# Mutating a minibinder against a beta-hydroxyacid dehydrogenase

The target is a 3-hydroxyisobutyrate dehydrogenase-like beta-hydroxyacid dehydrogenase from Alphaproteobacteria.

Target sequence: MSKTIAILAPGAMGGAVARRLVEHGARVLTSLDGRSEATRKRAAEAGMVGADDNQIAGADIILSIVPPGEAVALAERLAALIVRRDKKPIVVDCNAVNVDTVQRIEEIIGSAQAPFVDGGIIGFPPQPGGKSPAFYVCGEHAKDVAVLKDFGLDVRIVEGPVGAASALKMSYAGIVKGLAGIGSAMVVAATKAGAADALRNELALSQPAILARLDFALPDMIPKA

Starting binder: NKFQEILDWLNGIDDSKFDDEQKFVLGVHKFLFKIVAETMKDDFGMDEEDVNIIKKVLKKLLQ

Co-folded model of the target and the binder:
């Protein structure tokens, strides 16, 4: 029998990851208690199974994919569900949290004696037939979740203690979003000065990847002739 | 200078309910726009419409 994976919550990333796991033969559980009709529909379309707390705590792997501000609270909820179980799920935090926060989450999950993995997701939610985003994982138990490769996830082990994968995700976000913000300001200024076409042409020649990033950030802000 | 105006706006954002990533991205832009405002004395003639366009991008990045 393959793996049972719980994903909390079934949002845009969680649902898309779940769909990919299901398509590759995993059984994917989620919690639908108190969730909207739209969320229930998303979960059903992804092939997820609505499950109670006991079923979720009994999964082989639990992926936490929630808004970053909810990550600690979810960890506390999961620890309470797991603490009395003999067989412990592996808990993976996949959220965009800083190093101090993921270390707090490790402490919380560790209080329930469950193995913990620090994870970071880089890339867009997977589309049907498309590529998996990168799932960077680190910590003592990172190798134990590499099995997710068999279910279609691009899992990449980062050498380092808990905190390294979260730091990778955060520094990547800083680079990408920093470039988008400051680069957009420079493009707007250049447009006002009459240099927009020349700037775009030079970027296309010398920095095509930067130009592509700026076009993604600023598609509606530079008028076409 | 309109780059200083953008920095002043960034410094005025209430971040009391921001998560870790939002605070980090805000800090990155405060740093970058501080450097730009201090070193570039020319805002290339930008007006308030241009500032609002830049603010719109920054707001999306902070969501």
């Amino acid at each position: 029998m393959s793996k049972t994976i719980a994903i909390l919550a079934p949002g845009a990333m969680g649902g898309a990851v779940a769909r990919r796991l299901v398509e590759h033969g995993a059984r994917v559980l989620t919690s639908l208690d108190g969730r909207s009709e739209a969320t229930r529909k998303r979960a059903a379309e992804a092939g997820m199974v609505g499950a109670d707390d006991n079923q979720i705590a009994g999964a082989d792997i639990i992926l936490s994919i929630v808004p970053p501000g909810e990550a600690v609270a979810l960890a506390e909820r999961l620890a309470a569900l797991i603490v009395r179980r003999d067989k412990k799920p592996i808990v993976v935090d996949c959220n965009a949290v800083n190093v101090d926060t993921v270390q707090r989450i490790e402490e919380i999950i560790g209080s329930a004696q469950a193995p913990f993995v620090d994870g970071g997701i880089i890339g867009f939610p997977p589309q049907p037939g498309g590529k998996s985003p990168a799932f960077y994982v680190c910590g003592e138990h990172a190798k134990d979740v590499a099995v997710l490769k068999d279910f279609g996830l691009d899992v990449r082990i980062v050498e380092g203690p808990v905190g390294a994968a979260s730091a990778l995700k955060m520094s990547y976000a800083g680079i990408v979003k920093g470039l988008a913000g400051i680069g957009s300001a420079m493009v707007v200024a250049a447009t006002k000065a009459g240099a927009a076409d020349a700037l775009r042409n030079e970027l296309a020649l010398s920095q095509p990847a930067i130009l592509a990033r700026l076009d993604f950030a600023l598609p509606d802000m530079i008028p076409k002739a | 200078n309109k780059f200083q105006e953008i920095l002043d706006w960034l410094n005025g954002i209430d971040d009391s309910k921001f998560d870790d990533e939002q605070k980090f991205v805000l800090g990155v832009h405060k740093f970058l726009f501080k450097i730009v405002a201090e070193t570039m004395k020319d805002d290339f003639g930008m007006d308030e419409e241009d500032v609002n366009i830049i603010k719109k991008v920054l707001k999306k990045l902070l969501q």

All structures and binding outcomes here are computed predictions, not measurements.

## Step 1: H29->L

Binder H29, in helix 2, rests on target G181 and hydrogen-bonds to the backbone of target K177. What happens when it becomes leucine?

Predicted binding is improved, and this design becomes the incumbent, the base for further mutations. L29 only grazes target K177, G178 and G181, but binder F33 and L58 now reach G181. A nonpolar residue may let the helices settle together better.

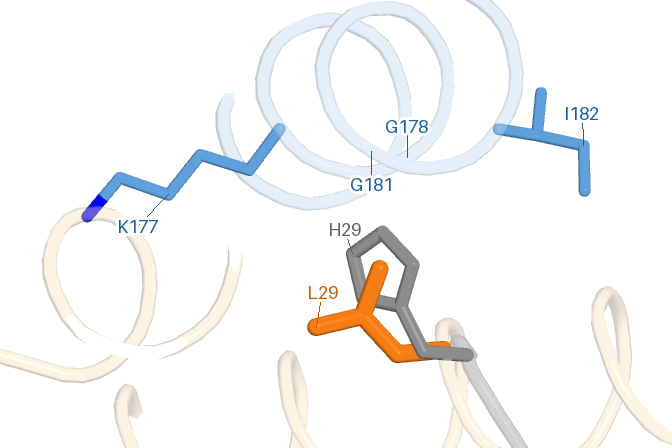
H29->L, with the old side chain gray, the new one orange, and target K177, G178, G181 and I182 blue. These views use one predicted model apiece and draw its polar contacts as dashes; the text counts only contacts that most of the models share.

## Step 2: L32->W

Binder L32, in helix 2, lies against target G178 and I182. How does tryptophan fare there?

The modelled interaction gets much weaker, so leucine stays. The binder cannot be placed reliably, leaving no contacts to interpret, though the large ring plausibly lacks room.

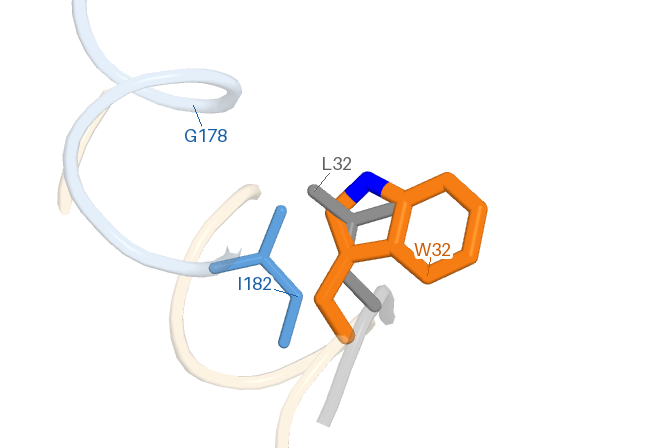
L32->W beside target G178 and I182.

## Step 3: I53->M

In helix 3, binder I53 just brushes target V188 and L218. What does methionine do?

Predicted binding is essentially unchanged, and the incumbent stands. M53 leans on target M221, a contact that apparently adds little.

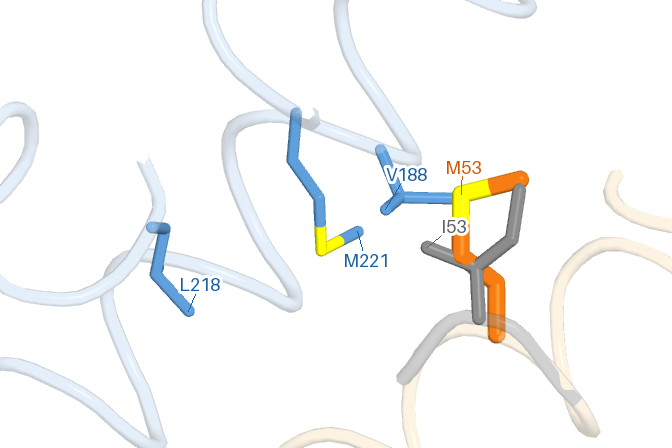
I53->M with target V188, L218 and M221.

## Step 4: G45->E

The binder's loop residue G45 has only a glancing contact with target K192. What if it becomes glutamate?

The mutation is predicted to be neutral and is not kept. Despite their opposite charges, E45 hardly meets the lysine and forms no salt bridge, which may explain the result.

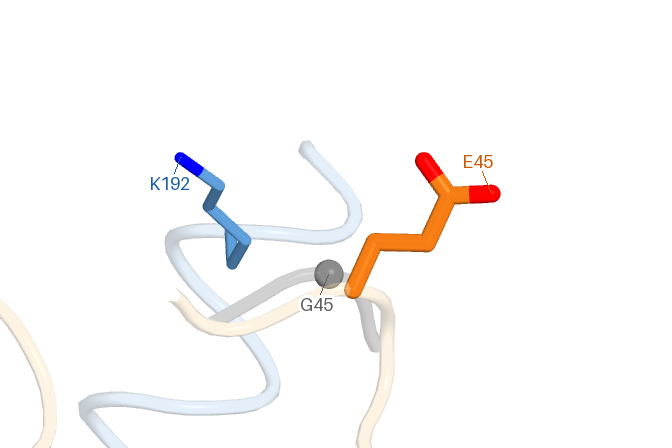
G45->E near target K192.

## Step 5: V36->M

Binder V36, in helix 2, sits against target I182 and M186. What follows from a change to methionine?

This design is expected to be a far weaker binder and is dropped. M36 keeps target I182 but loses M186, suggesting that a long chain fits this spot less well than compact valine.

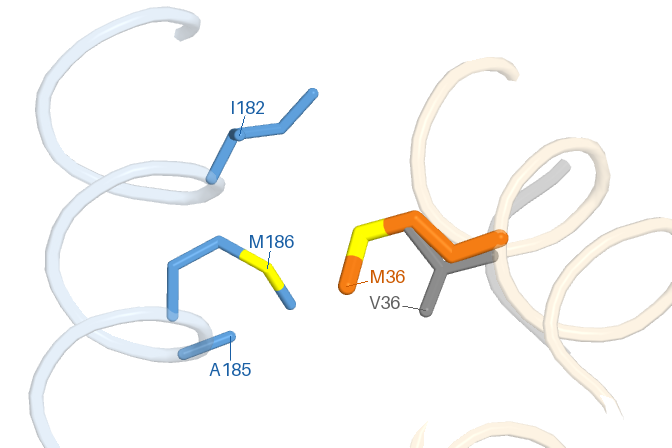
V36->M with target I182, A185 and M186.

## Step 6: V25->T

Binder V25, also in helix 2, touches target K177. How does the similarly shaped threonine compare?

Predicted binding is sharply reduced, so valine remains. T25 still touches the lysine, and the backbone of binder L61 gains a hydrogen bond to it, so the contacts do not explain the drop. Burying a hydroxyl may be costly.

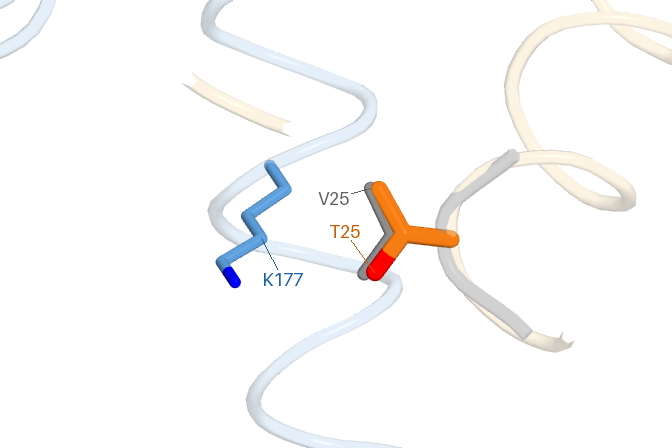
V25->T next to target K177.

## Step 7: F33->Y

From helix 2, binder F33 covers target G181, I182 and A185. What does tyrosine's added hydroxyl change?

The variant is far inferior by the score and is set aside. Y33 hydrogen-bonds to the backbone of target G181 but leaves I182. Binder F44, M46 and D47 lose their respective contacts with target A193, A189 and K192, the last a salt bridge. Accommodating the hydroxyl probably shifts the binder.

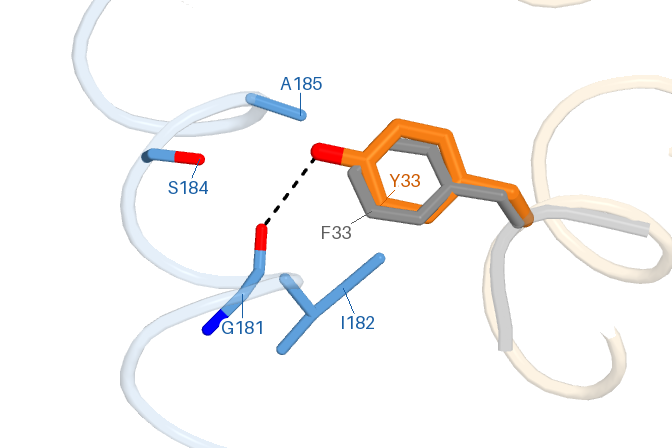
F33->Y with target G181, I182, S184 and A185.

## Step 8: L32->H

What if histidine takes the place of binder L32 against target G178 and I182?

The mutation is predicted to be strongly deleterious, and the incumbent is retained. H32 touches the same residues, so the cause may be chemical: a polar ring seems less suited to this nonpolar patch than an aliphatic chain.

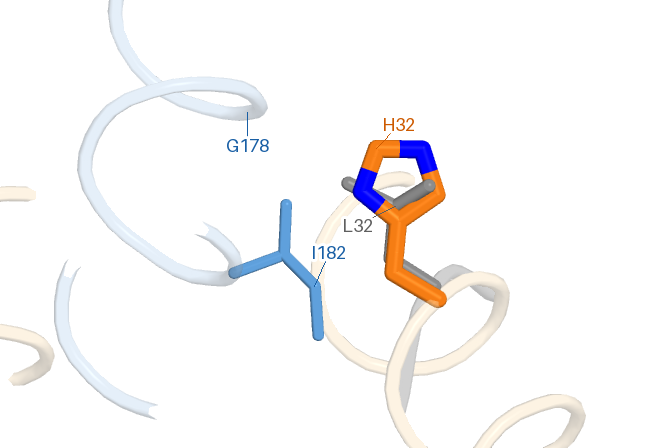
L32->H beside target G178 and I182.

## Step 9: D20->L

Binder D20, at the start of helix 2, contacts target V97 and hydrogen-bonds to target T101 and to both the backbone and side chain of N98. What is the effect of leucine?

Predicted binding falls steeply, so aspartate stays. No trustworthy bound structure emerges, but leucine's side chain cannot form those hydrogen bonds, which likely anchor the helix.

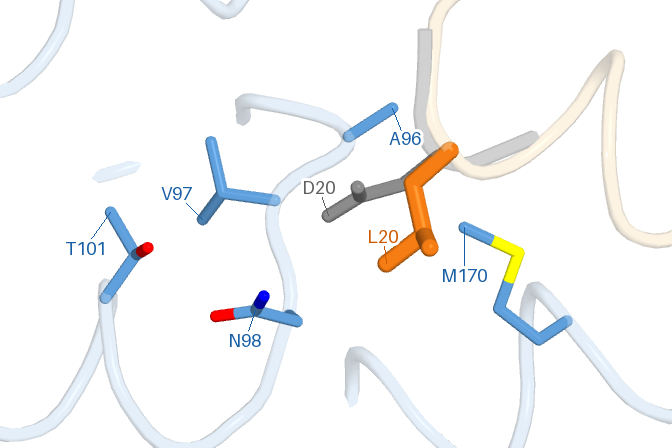
D20->L with target residues including V97, N98 and T101.

## Step 10: F3->W

In helix 1, binder F3 meets target M186. How does a larger aromatic ring do?

The modelled interaction gets stronger, and tryptophan joins the incumbent. W3 spans target A185, M186 and A189, while binder D50 now lies against target K192 and binder V57 against target M221. The broader ring probably buries more nonpolar surface.

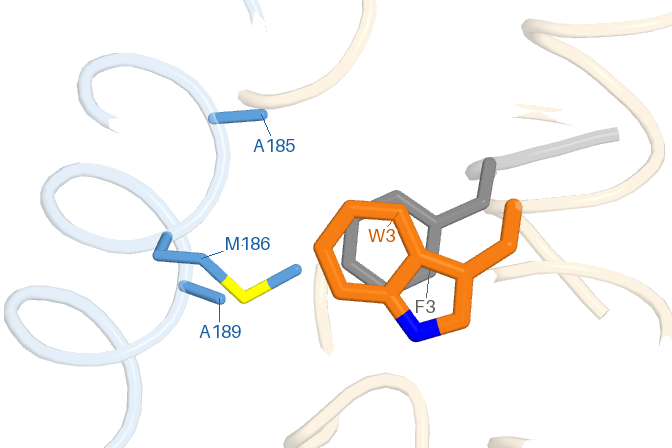
F3->W with target A185, M186 and A189.

## Step 11: F24->E

Binder F24, in helix 2, lies across target M170 and G174. What comes of placing glutamate there?

The result is expected to be a much weaker binder and is discarded. E24 retains target M170 but not G174. Glycine leaves a flat surface that a ring likely covers better than a charged chain.

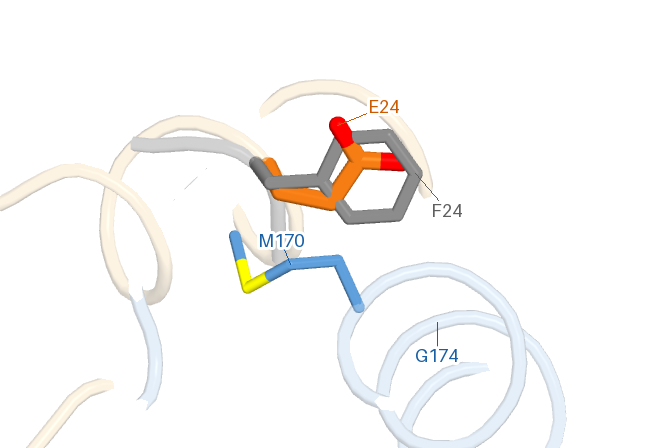
F24->E beside target M170 and G174.

## Step 12: E21->Y/M40->S

Binder E21, in helix 2, touches target A96, M170 and A173 and forms a salt bridge with K177. Binder M40, in a loop, contacts target M186. What happens when they become tyrosine and serine?

The pair is superior by the score, and both mutations are carried forward. Y21 keeps only target A96 and A173, and S40 has no consistent target contact. These losses do not explain the gain, and this step alone cannot credit either mutation.

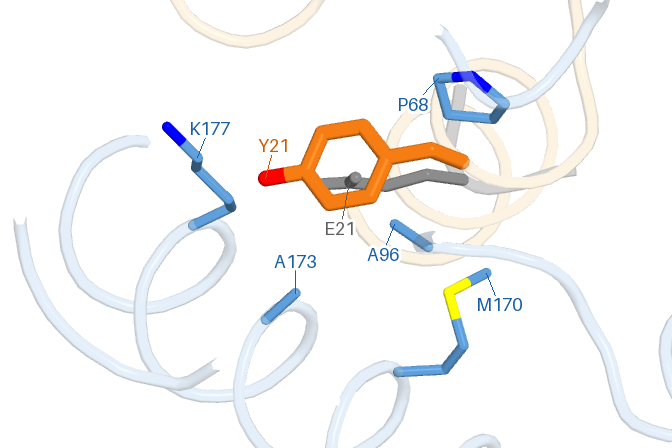
E21->Y with target P68, A96, M170, A173 and K177.

## Step 13: D20->M/F33->W

Binder D20 hydrogen-bonds to target N98 and T101 beside V97, while binder F33 covers target G181, I182 and A185. How do methionine and tryptophan fare together?

The modelled interaction gets far weaker, and neither is kept. M20 touches target V97 and T101 without hydrogen bonds, and W33 keeps the old ring's partners. Binder Y21 gains target M170, while binder V36 loses target M186. The missing bonds, the added bulk or both could be responsible.

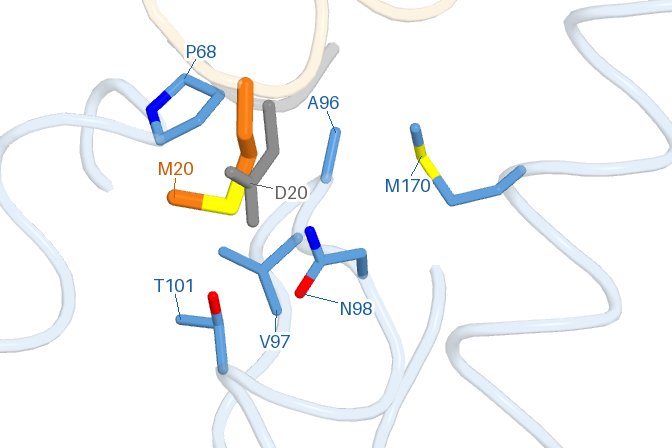
D20->M with target residues including V97, N98 and T101.

## Step 14: Y21->E

Binder Y21 rests on target A96 and A173. What if it reverts to glutamate while binder S40 stays?

Predicted binding is about the same, so the incumbent keeps tyrosine. E21 recovers target M170 and the salt bridge to K177, apparently without net benefit. This points to M40->S as the source of the gain in step 12.

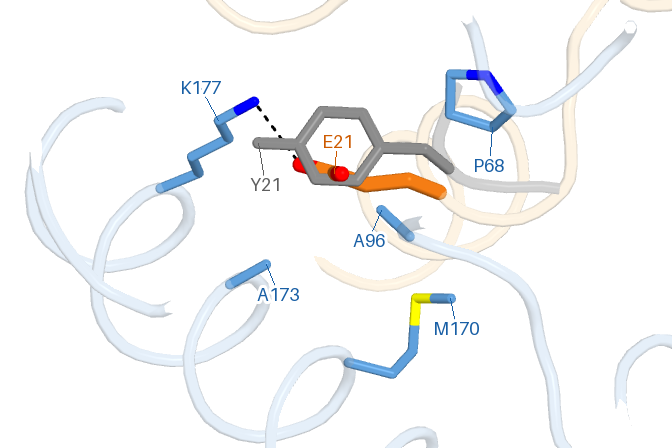
Y21->E with target P68, A96, M170, A173 and K177.

## Step 15: V36->W/I54->V

Binder V36 contacts target I182 and M186, and binder I54, in helix 3, contacts target A185 and V188. What does enlarging one and trimming the other do?

The combination is predicted to be highly deleterious and is rejected. V54 keeps its partners, but W36 holds only target M186, and binder L32 also loses target I182. Crowding by tryptophan would fit the V36->M result, though I54->V may contribute.

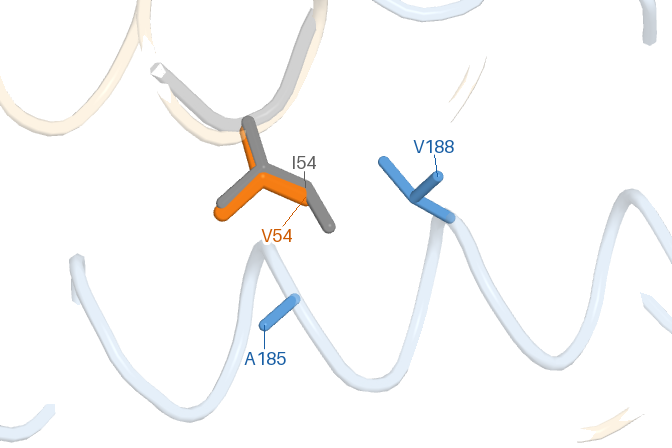
I54->V beside target A185 and V188.

## Step 16: I53->R/I54->F

In the incumbent, I53 lies against target M221, and I54 against target A185 and V188. How do arginine and phenylalanine compare?

Predicted binding is greatly reduced, so both isoleucines remain. R53 skims target M221 through K224, and F54 shifts to target G181, S184 and A185. Binder V36, V57 and L58 lose target M186, S184 and G181, respectively. The ring may displace its neighbours, but the mutations' effects cannot be separated.

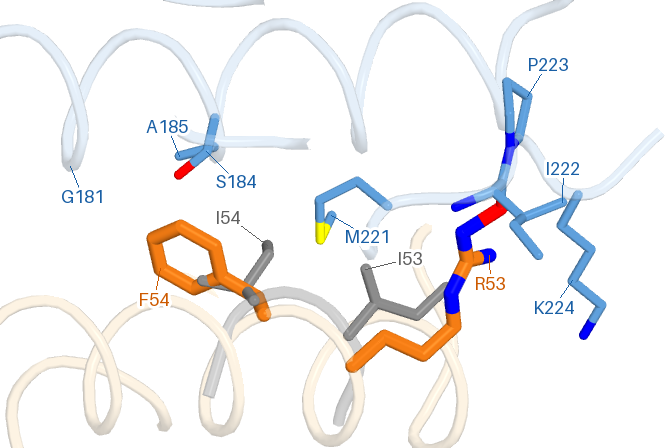
I53->R/I54->F with target residues including G181, S184, A185 and M221.

## The final design and what the predictions favor

The best design carries F3->W/E21->Y/H29->L/M40->S. It has a confidently modelled interface and is expected to be a far stronger binder than the starting design.

Final binder: NKWQEILDWLNGIDDSKFDDYQKFVLGVLKFLFKIVAETSKDDFGMDEEDVNIIKKVLKKLLQ

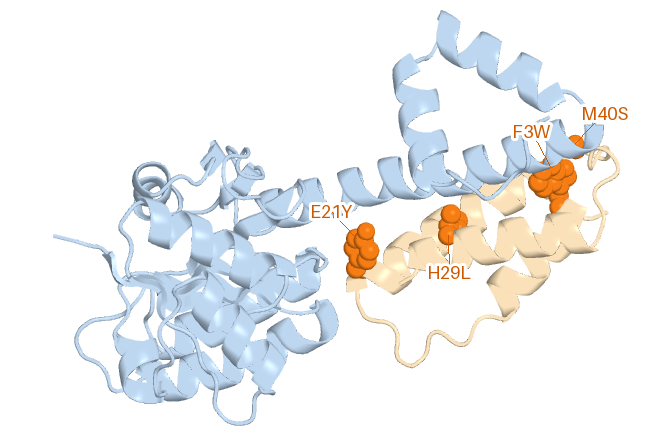
The final complex, with the target pale blue, the binder pale orange and the side chains that differ from the start as orange spheres.

The predictions favor closely fitted nonpolar side chains along the target's helical surface from M170 to A189. On the binder, that means phenylalanine at 24 and 33, valine at 25 and 36, leucine at 29 and 32, a broad tryptophan at 3 and probably isoleucine at 54. They also favor binder D20 as a polar anchor to target N98 and T101.

Other binder positions look more flexible: 21 accepts glutamate or tyrosine, 45 glycine or glutamate, and 53 isoleucine or methionine. At 40, serine appears preferable to methionine, at least alongside W3.

The predictions argue against extra bulk at binder 32, 33 and 36, polar groups at 24, 25, 32 and 33, and a nonpolar residue at 20.